The target was a RusA family crossover junction endodeoxyribonuclease from Actinomycetes.

Target sequence: MASVSALPKSITVWVPGRPETQGSTRCFTPQGSRKPVIVHDNRRLEAWRTAVTFVVKHAAHKVRWDTPLDEPVEVVAEFYLQPPKRPRFELPAVKPDLDKLQRAIGDALGNGILKDDSRIVHWDVWKRYGTEPGVKLTLTRLTQKGANE

Starting minibinder sequence: QKEAEEKLKEQEEALEEAIRTAIKAMIQVLSDWKNDPDDEEDFIEFLIEFLKKIYKQFRSYLEEFRKRSQ

Backbone model:
Amino acid sequence: MASVSALPKSITVWVPGRPETQGSTRCFTPQGSRKPVIVHDNRRLEAWRTAVTFVVKHAAHKVRWDTPLDEPVEVVAEFYLQPPKRPRFELPAVKPDLDKLQRAIGDALGNGILKDDSRIVHWDVWKRYGTEPGVKLTLTRLTQKGANE
Amino acid sequence: QKEAEEKLKEQEEALEEAIRTAIKAMIQVLSDWKNDPDDEEDFIEFLIEFLKKIYKQFRSYLEEFRKRSQ
Repeated sequence: MASVSALPKSITVWVPGRPETQGSTRCFTPQGSRKPVIVHDNRRLEAWRTAVTFVVKHAAHKVRWDTPLDEPVEVVAEFYLQPPKRPRFELPAVKPDLDKLQRAIGDALGNGILKDDSRIVHWDVWKRYGTEPGVKLTLTRLTQKGANE
Repeated sequence: QKEAEEKLKEQEEALEEAIRTAIKAMIQVLSDWKNDPDDEEDFIEFLIEFLKKIYKQFRSYLEEFRKRSQ
């Protein structure tokens, strides 16, 4: 049968849409209650993570990866944001924060693509302006020792 | 109250953006499949699974919206 080296090591996808940020989970104790509740106030984030997982899982399935992956991986993420009319710089040195955009991708990948987002051992991330908002993601499997290194 | 109106507007905008996101993701996956087709039944199952997840999220959003509108 075909060897493992016949399977692609990387997939690259485009996920269209406004990239959303993921912050800390908020805990809130309603007035008159002894139990804290987690406030779910990021509906856009839920939809964004679902979209990321959907697009990536489809691409992984097409190349016959057995998801969820339980091995070291690398993620390259290039976020594209809508520019304002008069951007101060060529690169978006503005909100949203890059690390929070990255966190949303990690959580999305940890939901069905990877066993857990702790399998990500390397990130390469950029925030740029583009004509259409979205993220270009490349997910690379790193466990192969290299046939014929 | 002004605070209640502001929260309602924010929830409406978040719902609209969530719908827009779901539509764009479906269009992208359809395009990706069209450019490199594989098993049609597997593809339909991926679409159905996505739609079910979006439906659950949308139901949750609408229920919360109704409660705040009362």

All structures and binding effects below are model predictions, and experiments might show otherwise.

## Step 1

Our model estimated that Lys24→Ala/Ala25→Arg/Tyr61→Leu greatly diminished binding relative to the starting design. Binder Lys24 had rested on target Pro16 and Ala25 on target Ala51, while Tyr61 had packed against target Arg43 and hydrogen-bonded to its backbone. The variant could not be placed reliably and was discarded. Arginine may have been too large for a spot where two alanines met, although no swap was tested alone.

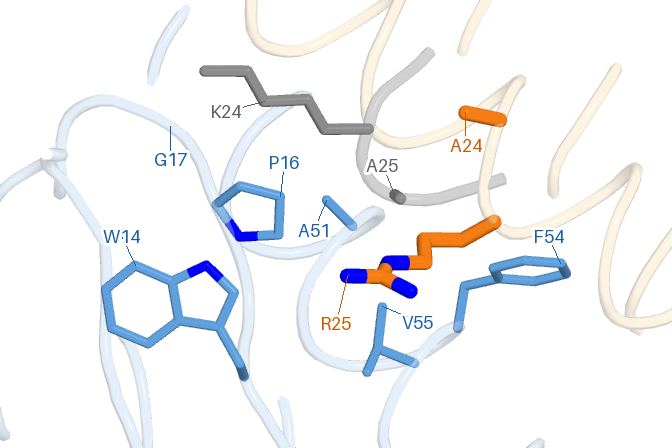
Ala25→Arg and Lys24→Ala near target Pro16 and Ala51, with old side chains in gray, new ones in orange and target residues in blue. In every panel, a dashed line is a polar contact in that particular model; only those that persist from model to model count as bonds in the text.

## Step 2

The swaps evaluated were Gln11→Tyr/Val29→Phe/Phe46→Tyr, and the result was predicted to be a far looser binder than the starting design, which remained the running best. Binder Gln11 had made no lasting contact, but Val29 had nestled among target Phe54, Val55 and His58, and Phe46 had lain along target Lys57, His58 and His61. No dependable complex emerged, possibly because the larger side chains crowded this patch.

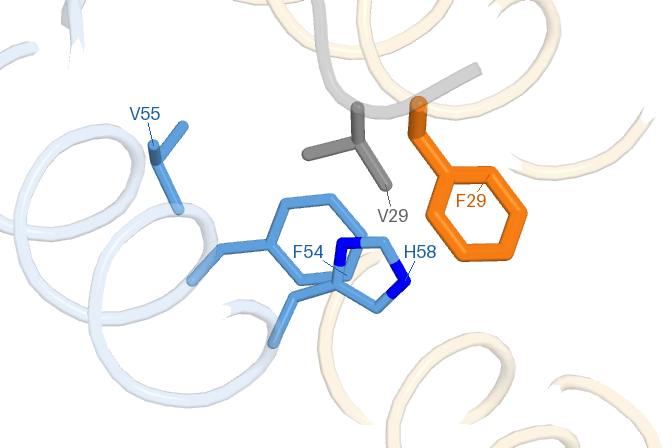
Val29→Phe beside target Phe54, Val55 and His58.

## Step 3

Lys24→Pro/Asp38→Tyr/Phe50→Tyr, applied to the starting design, yielded a much looser predicted binder and was not kept. The contacts did not explain the loss: binder positions 24 and 50 retained their partners, and Tyr38 gained a hydrogen bond to target His58 and packing against His58, His61 and Lys62. Proline, which cannot donate a backbone hydrogen bond, may have destabilized the binder's first helix.

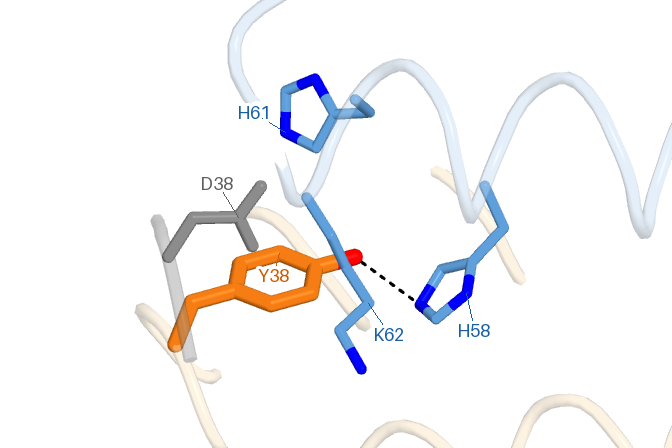
Asp38→Tyr with target His58, His61 and Lys62.

## Step 4

Given Lys24→Leu/Phe50→Tyr/Ser60→Glu, the model expected improved binding, and this variant became the running best. Binder Leu24 still met target Pro16, whose nonpolar ring plausibly suited leucine better than lysine, and Tyr50 preserved the aromatic packing against target Thr50 and Phe54. Glu60 brought a like charge near target Glu46, ordinarily a drawback, while binder Glu17 gained a salt bridge to target Arg18. The gain could not be assigned to any one swap.

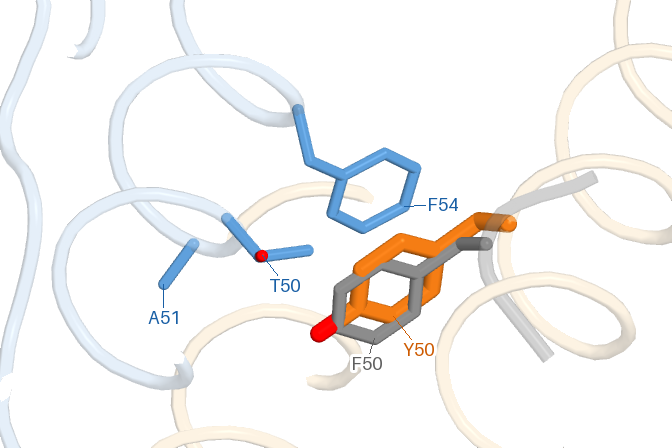
Phe50→Tyr next to target Thr50, Ala51 and Phe54.

## Step 5

With Phe46→Leu/Glu64→Asp made, the binder was predicted to bind the target about equally well, so the running best stood. Binder Leu46 reached target Phe54, Lys57 and His58 as phenylalanine had, and the shorter Asp64 maintained the salt bridge to target Arg43, which also paired with binder Glu60. Preserving hydrophobicity at one position and charge at the other appeared sufficient.

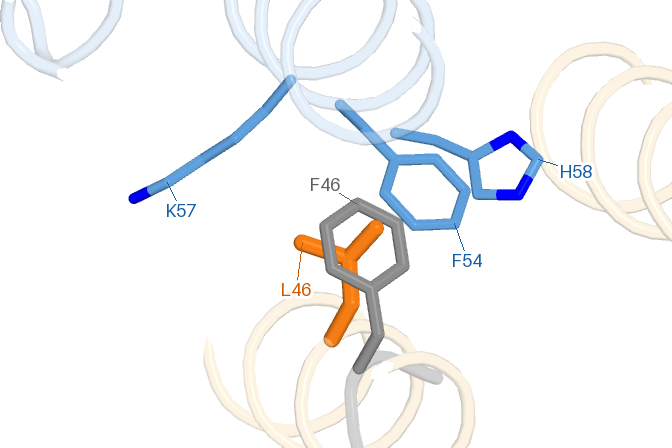
Phe46→Leu alongside target Phe54, Lys57 and His58.

## Step 6

Our model estimated that Asp32→Gln/Asp36→Ser/Tyr61→Asp sharply diminished binding, and the swaps were dropped. Binder Asp36 had held target Lys62 through a salt bridge, a backbone hydrogen bond and packing, all of which serine lost. Gln32 kept its position's backbone hydrogen bond to that lysine, and Asp61 formed a salt bridge to target Arg43. The weakened grip on Lys62 was a plausible cause, although binder Glu17 also lost its bridge to target Arg18.

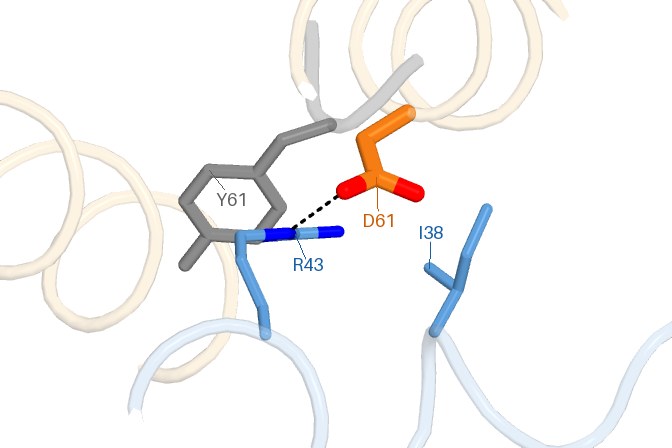
Tyr61→Asp with target Ile38 and Arg43.

## Step 7

Ala4→Lys/Gln28→Tyr/Asp38→Tyr was evaluated, and the modelled binder was about as tight as the running best, which was retained. Binder Lys4 made no stable target contact. Tyr28 extended the packing on target Trp14 and Pro16 to Val55, and Tyr38 again hydrogen-bonded to target His58. These and nearby gains may have been offset, since binder Asp36 lost its backbone hydrogen bond to target Lys62 and binder Phe43 parted from target His58.

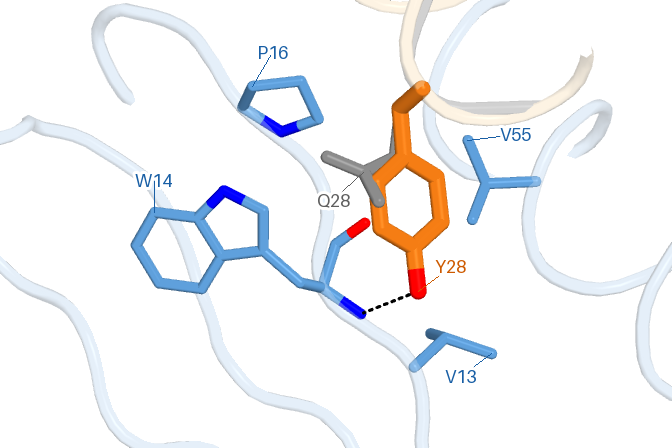
Gln28→Tyr near target Trp14, Pro16 and Val55.

## Step 8

Ala14→Val/Phe46→Leu, applied to the running best, yielded a roughly equivalent predicted binder and was not carried forward. Binder Val14 touched target Arg43 as well as Arg44, while Leu46 stayed on target Lys57 and His58 and exchanged Phe54 for His61. As in step 5, position 46 seemed not to require an aromatic ring.

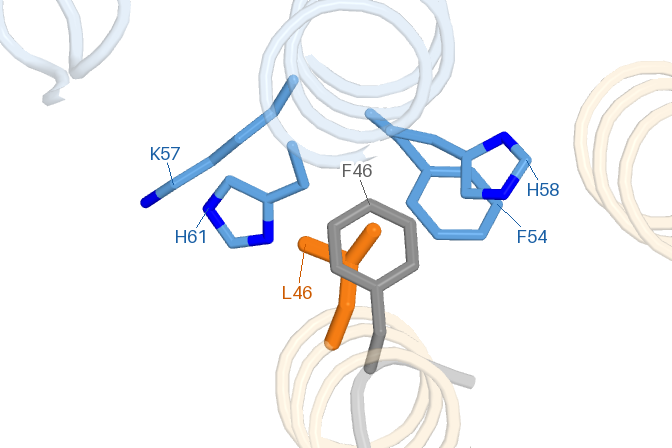
Phe46→Leu among target Phe54, Lys57, His58 and His61.

## Step 9

Given Val29→Thr/Asp36→Gln/Tyr50→Met, the model expected greatly diminished binding and found no convincing bound arrangement, leaving the running best unchanged. Threonine introduced a hydroxyl where binder Val29 had met target Phe54, Val55 and His58. Glutamine removed the charge that had paired with target Lys62, and methionine replaced the ring that had covered target Thr50 and Phe54. Any of these could have contributed.

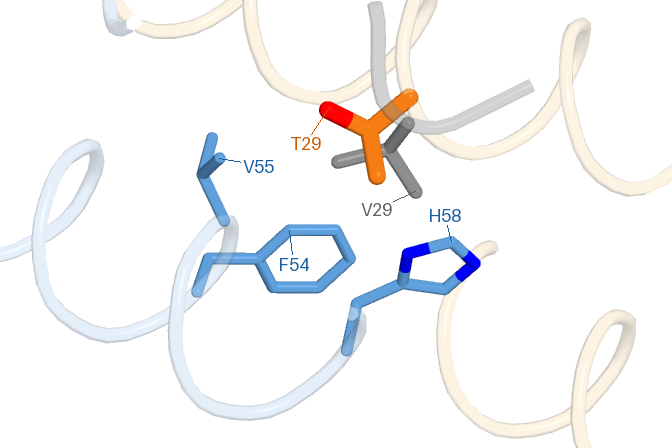
Val29→Thr with target Phe54, Val55 and His58.

## Step 10

Once Gln28→Tyr/Trp33→Ala/Phe43→Ser was made, the binder was predicted to bind far worse and was set aside. Binder Tyr28 hydrogen-bonded to the backbone of target Trp14, and Ser43 added a hydrogen bond to target His58, which Phe43 had only leaned on. Ala33 lost tryptophan's glancing contacts with target His58 and Lys62. Because Tyr28 had been tolerated in step 7, removing two large aromatics was the likelier cause, perhaps by loosening the binder's own packing.

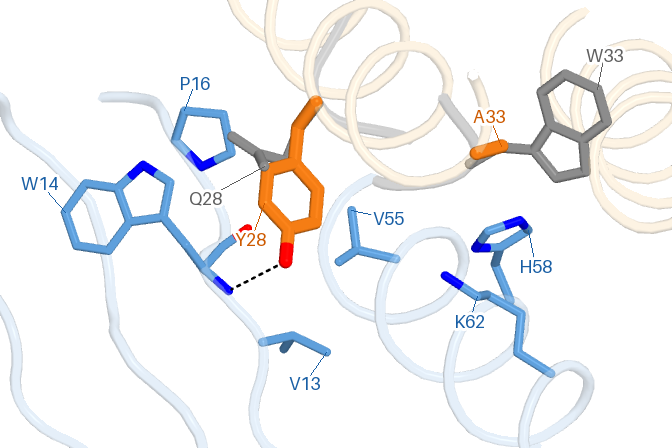
Gln28→Tyr and Trp33→Ala with target Trp14, Pro16, Val55, His58 and Lys62.

## Step 11

Our model estimated that Lys53→His/Gln57→Asp diminished binding, so neither swap was kept. Binder Lys53 had lain against target Thr50, which histidine only grazed. Binder Gln57 had hydrogen-bonded to the same threonine and touched target Glu46, whereas aspartate held neither contact. It was probably too short for that bond, and its charge may have been unwelcome near the glutamate.

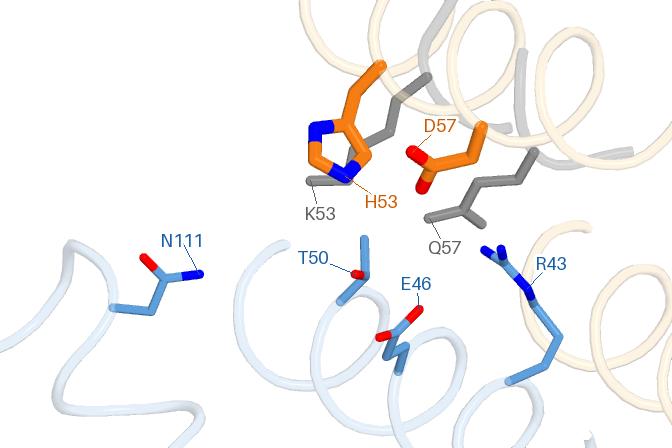
Gln57→Asp and Lys53→His near target Arg43, Glu46 and Thr50.

## Step 12

The pair evaluated was Asp36→Tyr/Tyr50→Val, and the result was computed to be a far looser binder than the running best, which stood. The model could not settle on a trustworthy complex. As in step 9, the binder had given up both the acid facing target Lys62 and the ring lying on target Thr50 and Phe54, suggesting that at least one of them mattered considerably.

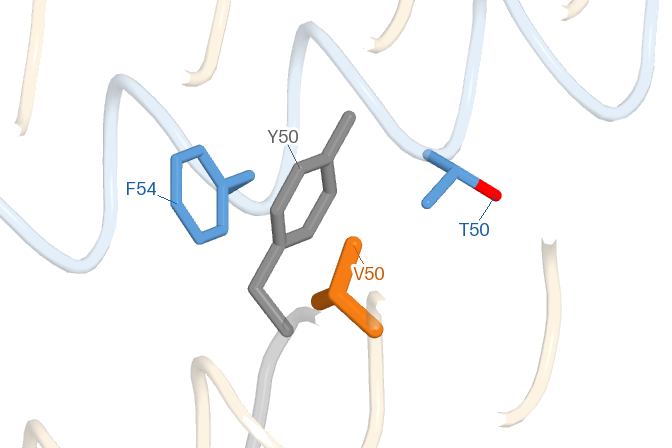
Tyr50→Val beside target Thr50 and Phe54.

## Step 13

Trp33→Tyr/Tyr61→Gly, applied to the step 4 design, yielded a tighter predicted binder that became the running best. Binder Tyr33 only brushed target His58 and Lys62, like tryptophan before it, and Gly61 gave up most of the packing against target Arg43. The gains lay elsewhere: binder Asp38 and Asp42 hydrogen-bonded to target His58 and His61, respectively, and binder Glu60 formed a salt bridge to target Arg43. Smaller side chains may have let these polar groups settle, but neither swap was isolated.

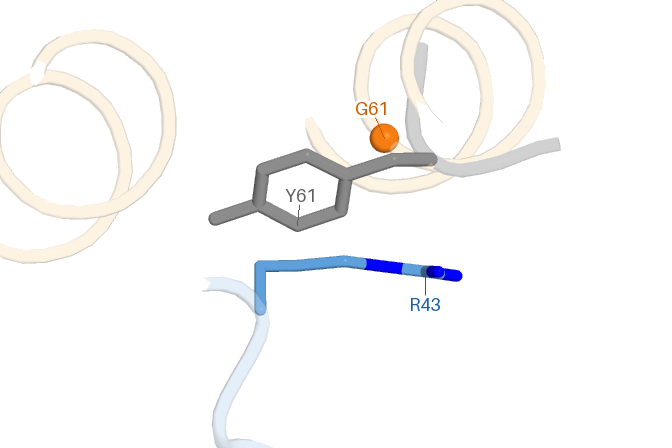
Tyr61→Gly next to target Arg43.

## Step 14

Given Met26→Phe/Tyr33→Asn/Glu64→His, the model expected diminished binding, and the step 13 design was retained. Binder position 26 stayed at the fringe of target Phe54. Asn33 gained a hydrogen bond to target His58, but binder Asp38 and Asp42 lost theirs to the target histidines, and His64 forfeited the salt bridge to target Arg43. The new bond apparently did not make up for these losses.

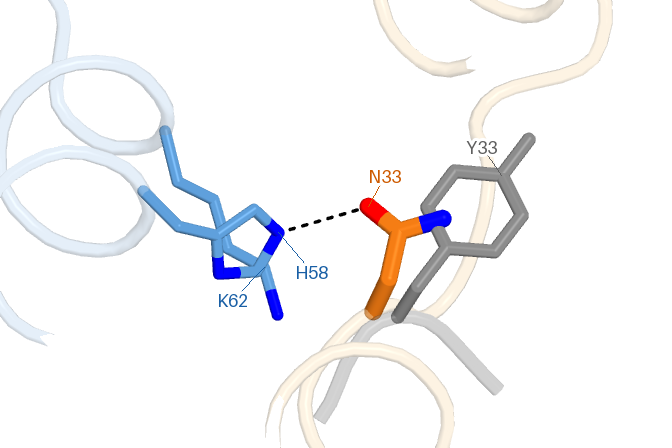
Tyr33→Asn with target His58 and Lys62.

## Step 15

With Glu17→Leu/Tyr50→Arg made, the binder was predicted to bind far worse and was discarded. Binder Glu17 had rested on target Arg44, and Tyr50 on target Thr50 and Phe54, but no reliable structure showed what their replacements did. Removing an acid beside an arginine and putting a charge on a largely nonpolar patch could each have been costly.

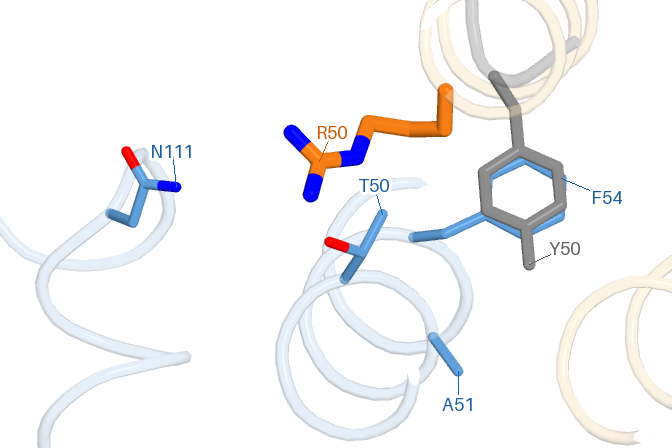
Tyr50→Arg, with the variant superimposed on the earlier design's pose, near target Thr50, Ala51 and Phe54.

## Step 16

Our model estimated that Gln28→Tyr/Asp38→Tyr did not appreciably change binding, and the running best stood. Binder Tyr28 again reached target Val55, while Tyr38 kept aspartate's hydrogen bond to target His58 and added packing against target His61. Binder Asp32 gained a salt bridge to target Lys62, but both it and Asp36 lost their backbone hydrogen bonds to that lysine. As in step 7, the tyrosines seemed to trade some contacts for others.

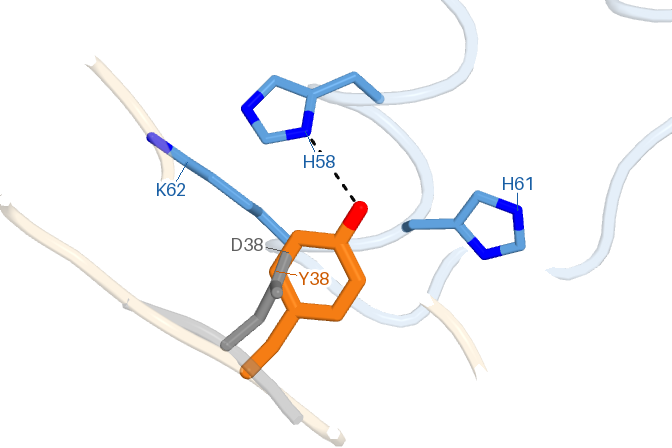
Asp38→Tyr alongside target His58, His61 and Lys62.

## Step 17

Gln1→Asn/Gln28→Tyr/Phe46→Leu was evaluated, and the result was predicted to be about as tight as the running best, so it was not adopted. Binder position 1 stayed out of the interface, Tyr28 added target Val55, and Leu46 met target Phe54 in place of His61. Binder Asp32 gained polar contacts with target His58 and Lys62, while binder Asp38 and Asp42 lost their hydrogen bonds to the target histidines, changes that may have cancelled out.

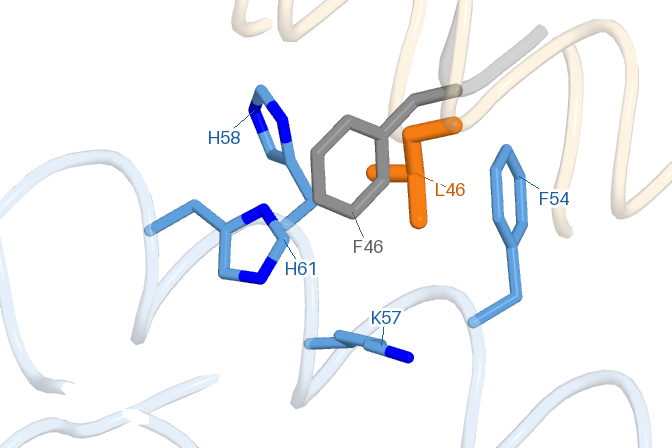
Phe46→Leu near target Phe54, Lys57, His58 and His61.

## Final design and predicted preferences

The best design overall came from step 13. It carried Lys24→Leu/Trp33→Tyr/Phe50→Tyr/Ser60→Glu/Tyr61→Gly and was predicted to bind better than the starting design, with a confidently modelled interface.

Final sequence: QKEAEEKLKEQEEALEEAIRTAILAMIQVLSDYKNDPDDEEDFIEFLIEYLKKIYKQFREGLEEFRKRSQ

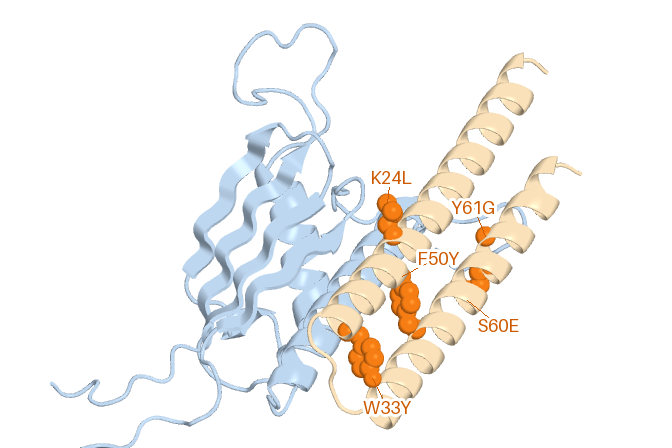
The whole final complex, with the target in pale blue, the binder in pale orange and side chains that differ from the start as orange spheres.

Because swaps always came in groups, the preferences of individual positions were inferred. At the center of the interface, the predictions favored closely fitted, largely nonpolar side chains: binder Leu24 on target Pro16, a small Ala25 on target Ala51, Val29 on target Phe54, Val55 and His58, and an aromatic ring at position 50 on target Thr50 and Phe54. Binder position 46 accepted phenylalanine or leucine, and position 28 glutamine or tyrosine.

Around this center, they favored acidic and polar partners: binder Asp36 at target Lys62, Asp38 and Asp42 at target His58 and His61, Gln57 at target Thr50, and acids at positions 60 and 64 near target Arg43. Binder position 61 did not need a large side chain, and tyrosines at 28 and 38 brought no clear net gain.

The predictions disfavored variants with proline in the first helix, added bulk at binder positions 25 or 29, a polar residue at 29, aspartate at 57, or small residues at both 33 and 43. They also argued for keeping the acid at 36 and the ring at 50, since every variant lacking either was predicted to bind far worse.